A protein surface of exposed hydrophobic side chains, interspersed with charged ones, poses a chemical problem: a partner has to cover the oily parts while leaving each charge with water or a polar neighbour. Here that surface lies mainly on helices of the arsenical resistance operon repressor from Corynebacterium.

Target sequence: MTSLAPTTSPLDVAQNPGPWRPVSDNPDFDHIVGVFKALADPTRLRLLHLVAQKGCEDVCGLELAEALGVSAPTVTHHMKKLIAMNLVKREQRGKWAYYSVNERLFTCIETLASDIIK

The 81-residue minibinder meets it with two helices and starts as: SKKAKKKRLKRLIKLLEAVEKAAEKIEKSIKKVEKKIKKDKKKGADSEEERASKYELRFLRQILKHLKKIIKVLKAMIKNQ

This is the structural model for those sequences.
Amino acid sequence: MTSLAPTTSPLDVAQNPGPWRPVSDNPDFDHIVGVFKALADPTRLRLLHLVAQKGCEDVCGLELAEALGVSAPTVTHHMKKLIAMNLVKREQRGKWAYYSVNERLFTCIETLASDIIK
Amino acid sequence: SKKAKKKRLKRLIKLLEAVEKAAEKIEKSIKKVEKKIKKDKKKGADSEEERASKYELRFLRQILKHLKKIIKVLKAMIKNQ
């Protein structure tokens, strides 16, 4: 059996769960509400999609600003909210910030809901 | 205690409202992307642009699927309070 290199989104990679970590060891109600509030913004949804579109690759913050037609500080502002909710990861490489989607994005969402239920 | 149960109910309702608002925004985004795909097909749009739109649609639908599951659970928990 042979498998060609799959064309996958970062969302498909998140099918293999590892330990998702909330922002704190004991996520509180405000953090959980914050996750869904972060998803309830058209600009943040577009940013999240653009980062996810790159699959396993990182996206430079400048590219995101140009793609959306907004300032770099606006991208930084929205990305801080996504990072605080553990939906996006950030790496500073010299003067440019690079972003990637948390591989377990959908697993994190389901785990968060399960924690509320318990 | 009665006070703790009431506080938990308020938390569940606040969370349901947040999840429902997120689902609403995502549904609106899905409708916009669906309209763009239909419009682009009629114009013979560039295959790269069509692929990007279809990926965006799949991405948004995946998020919405998870939110709808959460909404069902939250509504059941609130009803059982």

All structures and effects described here are computed predictions, untested by experiment. Each variant is made from, and compared with, the best design so far, called the template.

Claim: the K14H variant is a better binder than the template. Agree or disagree? Disagree; it is predicted to bind far worse. K14, on the binder's first helix, lies against target F29. Histidine is shorter, stiffer and mostly uncharged, but the variant has no reliable bound structure to show which difference matters.

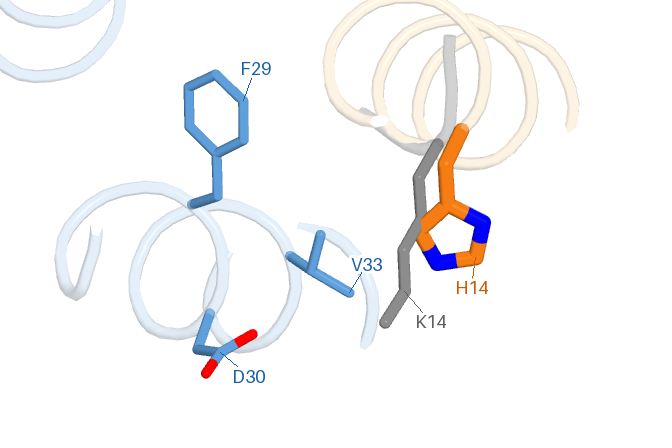
K14H near target F29, D30 and V33, with the old side chain gray, the new one orange and target residues blue. Each close-up shows one of several predicted models, with close polar atoms joined by dashes; the description keeps to bonds found in a majority of the models.

Relative to the template, would R8K+A22G+I70V be expected to raise or lower binding? Lower it, and sharply. In the template, R8 grazes the target's C-terminus, A22 meets target A40, and second-helix I70 nestles among target F36, I109 and A113. The variant cannot be placed with confidence. Smaller side chains may leave gaps, and glycine may weaken the helix, but no single mutation can be blamed.

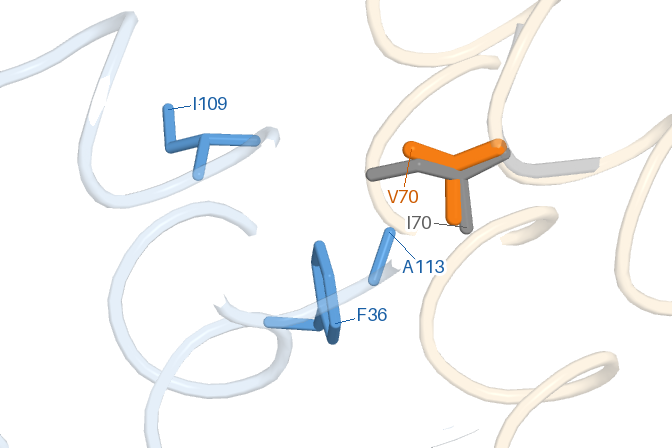
I70V, overlaid on the template's pose, with target F36, I109 and A113.

Say what R11V does to the modelled interaction. It loosens it greatly. First-helix R11 rests on target F29, and with valine no convincing complex emerges. Valine's branching close to the backbone suits helices poorly, which may contribute.

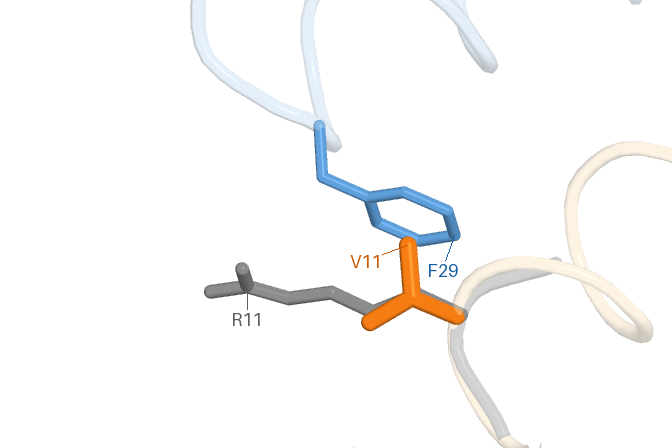
R11V, overlaid on the template's pose, beside target F29.

Answer with up, down, or flat: how does L15N affect predicted binding? Down, a long way. L15 on the first helix fits against target I32, F36 and I116. The variant's position is uncertain, plausibly because asparagine's amide would have to shed water in a patch offering little hydrogen bonding.

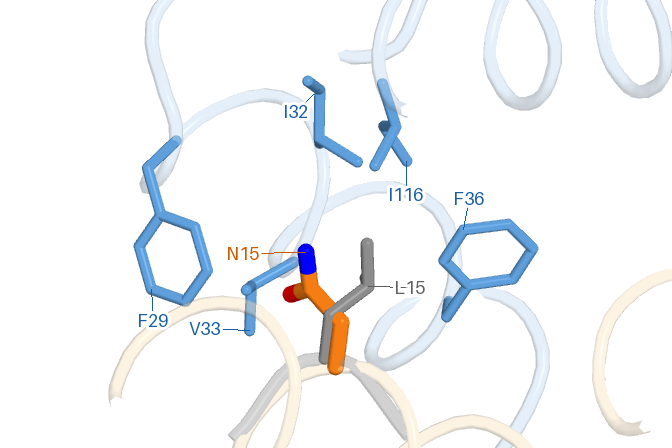
L15N, overlaid on the template's pose, among target I32, F36 and I116.

We would like to know whether R8I should be considered a downgrade. Yes, a large predicted downgrade, with no dependable binding arrangement. First-helix R8 only brushes target I116, I117 and K118, so its contacts do not explain the loss.

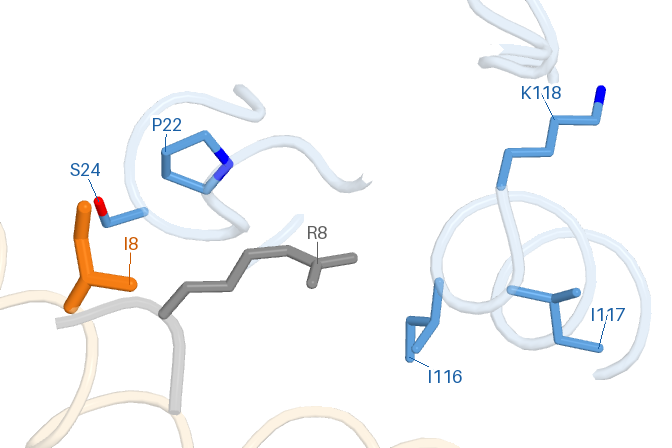
R8I near target I116, I117 and K118.

Does V19Y improve binding to the target? No, it is expected to make binding much worse. V19, on the first helix, presses against target F36. The variant finds no clear placement, perhaps because a tyrosine ring cannot fit where the compact valine sits.

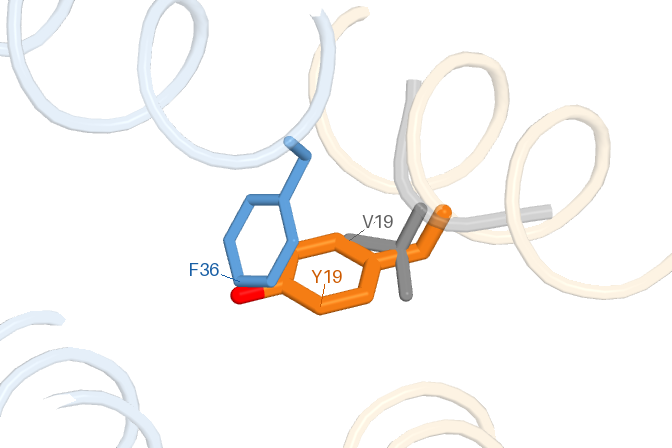
V19Y, overlaid on the template's pose, beside target F36.

Claim: the K21D variant is a better binder than the template. Agree or disagree? Agree; it is predicted to bind better and becomes the template. Lysine and aspartate both merely skim target A40 from the first helix, so the contacts offer no explanation. An acid might ease repulsion within this lysine-rich binder.

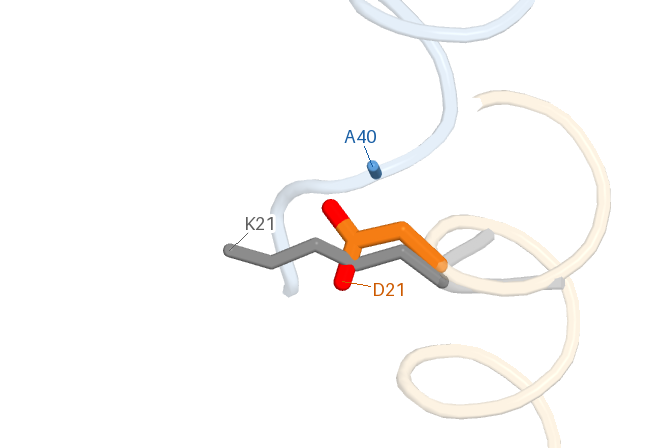
K21D near target A40.

Would K14Y+S29E be expected to raise or lower binding? Raise it, and both first-helix mutations are kept. In the current template K14 touches target V33, whereas Y14 covers both F29 and V33. Binder S29 hardly reaches target P42 and L45, while E29 settles against P42. Broader coverage probably helps, though the two contributions cannot be separated.

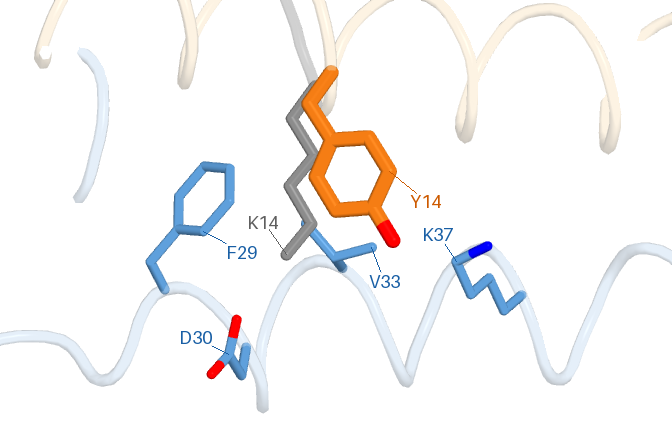
K14Y with target F29, V33 and K37.

Say what L15F does to the predicted interaction. It loosens it severely. Like leucine, phenylalanine contacts target I32, V33 and F36, but it trades I116 for A113. Taken with L15N, this suggests that the position needs leucine's shape as well as its hydrophobicity.

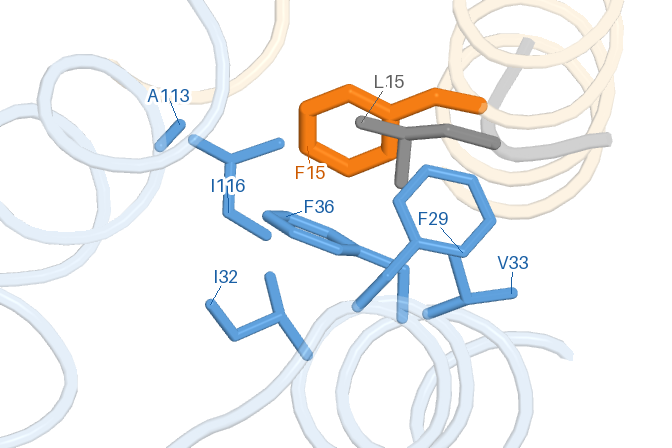
L15F among target I32, V33, F36, A113 and I116.

Up, down, or flat: how does I63L affect computed binding? Up, and the mutation joins the template. This second-helix residue keeps its contact with target F106 and now also reaches L39. Moving the branch one carbon outward seems to fit the same volume more snugly.

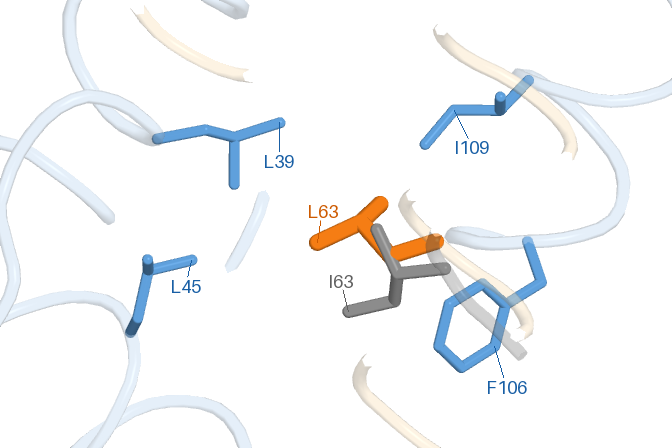
I63L with target L39, L45, F106 and I109.

Should A22G+L63F be considered a downgrade from the template? Yes, the prediction is a steep one. Binder A22 contacts target L39 and A40, and binder L63 contacts target L39 and F106; the variant yields no trustworthy complex. Glycine may loosen the helix, or phenylalanine may crowd the interface. A22G has now appeared in two setbacks, but never alone.

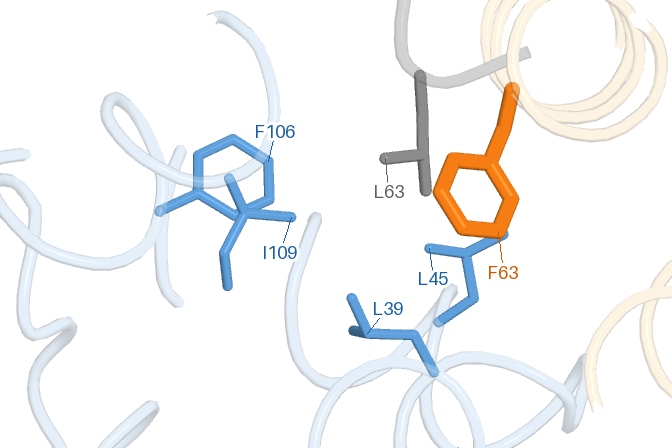
L63F with target L39, L45, F106 and I109.

Does K31E improve predicted binding? No, it is roughly neutral, and the template stands. Neither side chain at this first-helix position makes lasting contact with the target. Swapping a lysine for an acid, as in K21D, evidently does not help everywhere.

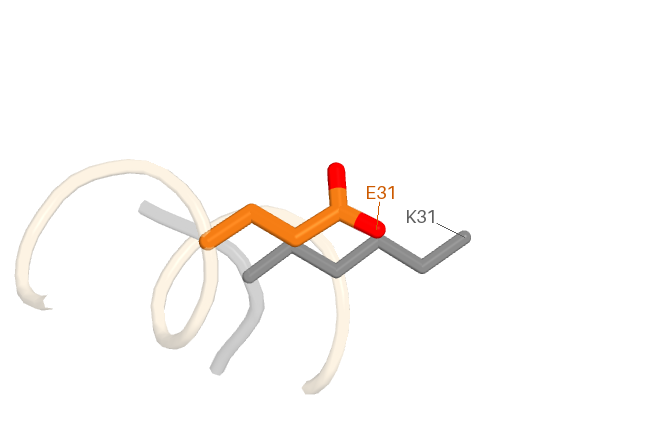
K31E, with no target residue close enough to draw.

Claim: A18L+K32R+L60F makes a better binder than the template. Agree or disagree? Agree; modelled binding improves, and all three are carried forward. On the first helix, L18 rests on target V33 and K37, which alanine scarcely reaches, and R32 gains contact with target R46 despite their like charges. On the second, F60 meets target L45 and H49, where leucine has no stable contact.

Elsewhere, binder K7 and R11 form salt bridges with target D25, as does binder E29 with target R46, while binder L63 loses target L39. The added hydrophobic contact is a plausible cause, but the credit belongs to the set.

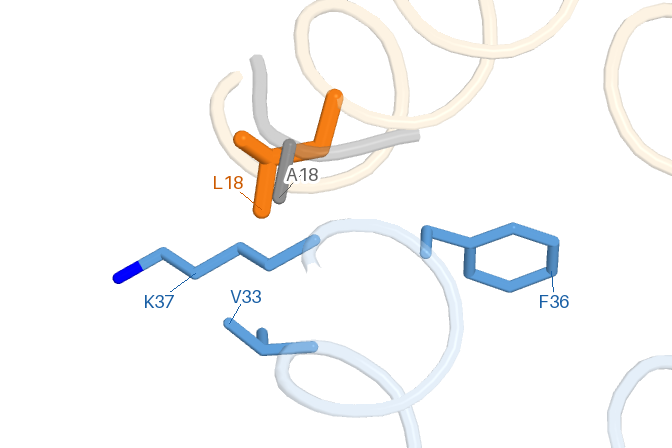
A18L with target V33, F36 and K37.

Would S53A be expected to raise or lower binding? Neither; it would likely leave binding unchanged, and it is not kept. Neither residue engages the target from this second-helix position. Binder Y55 gains target P10 while both salt bridges to target D25 vanish, hinting that those bridges are dispensable.

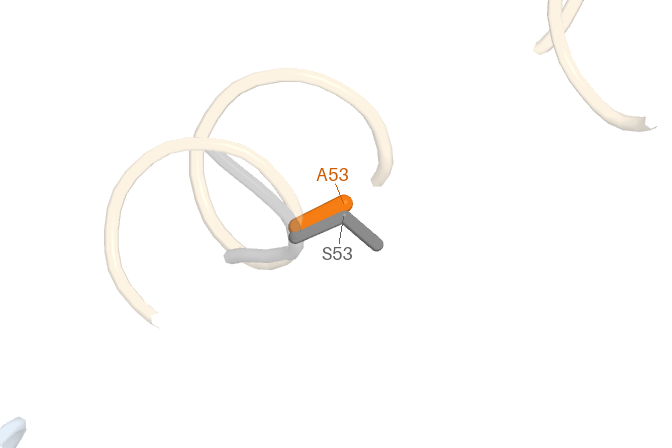
S53A, with the template overlaid on the new pose and no target residue close enough to draw.

Say what Q62M does to the computed interaction. Nothing notable; it holds, and the template keeps glutamine. Both side chains lie against target F106 from the second helix, so extra hydrophobicity appears to buy little here. Binder K69 gains a salt bridge to target E110, while binder R11 loses its bridge to target D25.

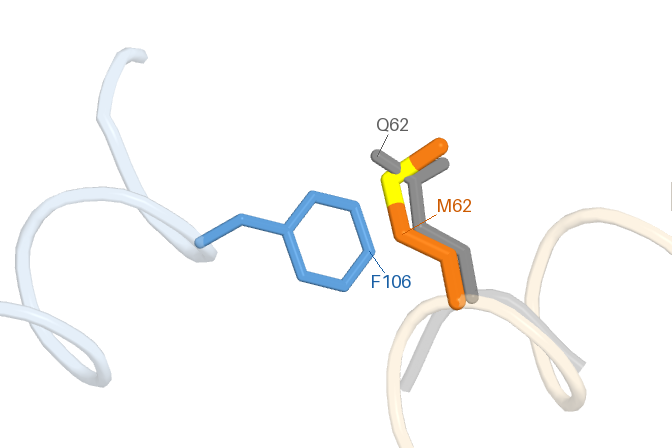
Q62M beside target F106.

Up, down, or flat: how does R11D affect predicted binding? Flat, so arginine stays. Aspartate gives up the salt bridge to target D25 and the contact with N26, but still touches F29. The damage from R11V is therefore unlikely to come simply from lost charge or length; valine's shape or lack of polarity fits better.

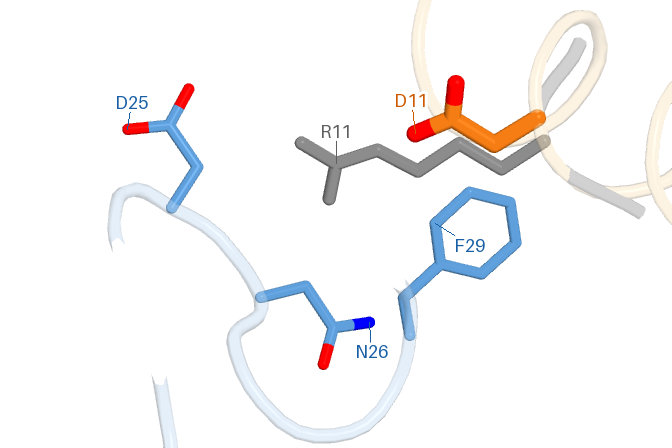
R11D with target D25, N26 and F29.

We would like to know whether K25P+F59M is a downgrade. Yes, a major one is predicted, with no well-defined complex. First-helix K25 leans on target A40, and second-helix F59 sits among target L48, H49, A52, L105 and F106. Proline probably disrupts the helix, and methionine may fill the ring's pocket poorly; either could be responsible.

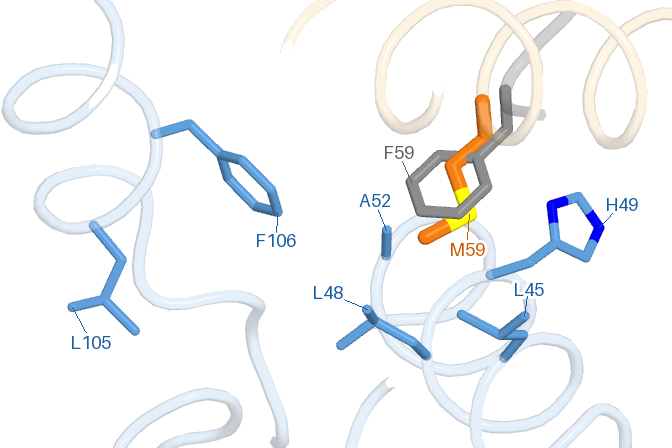
F59M among target L48, H49, A52, L105 and F106.

The best design carries K14Y+A18L+K21D+S29E+K32R+L60F+I63L. Its interface is modelled with confidence, and it is predicted to bind far better than the start.

Final sequence: SKKAKKKRLKRLIYLLELVEDAAEKIEKEIKRVEKKIKKDKKKGADSEEERASKYELRFFRQLLKHLKKIIKVLKAMIKNQ

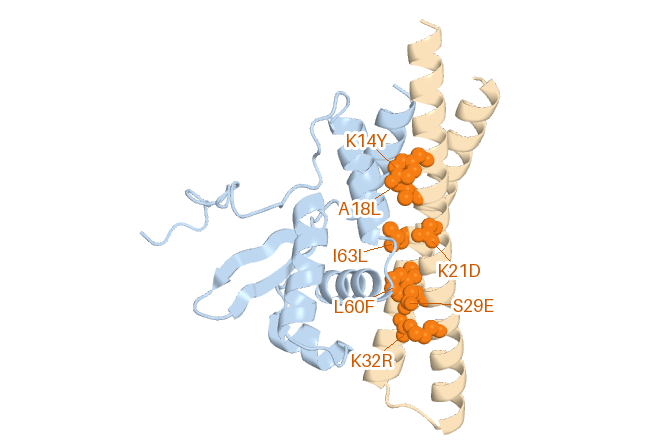
The final complex, with the target pale blue, the binder pale orange and side chains that differ from the start as orange spheres.

The predictions favor two intact helices presenting closely fitted hydrophobic side chains. Binder L15, V19, L67 and I70 gather around target F36, with leucine preferred at 15 and a compact residue at 19. Binder F59 and L63 cover target F106, leucine doing better than isoleucine at 63. Larger residues around this core, introduced in groups, extend the coverage: Y14 and L18 over target V33 and K37, F60 over target L45 and H49, and acidic E29 beside target R46. Aspartate is favored at binder position 21 for unclear reasons, while salt bridges to target D25 appear optional.

The same predictions argue against asparagine or phenylalanine at binder position 15, tyrosine at 19, histidine at 14, and branched hydrophobic residues at 8 and 11. Less certainly, since these were only tried in combination, they also discourage glycine or proline in the first helix and resizing the binder's core at 59, 63 and 70.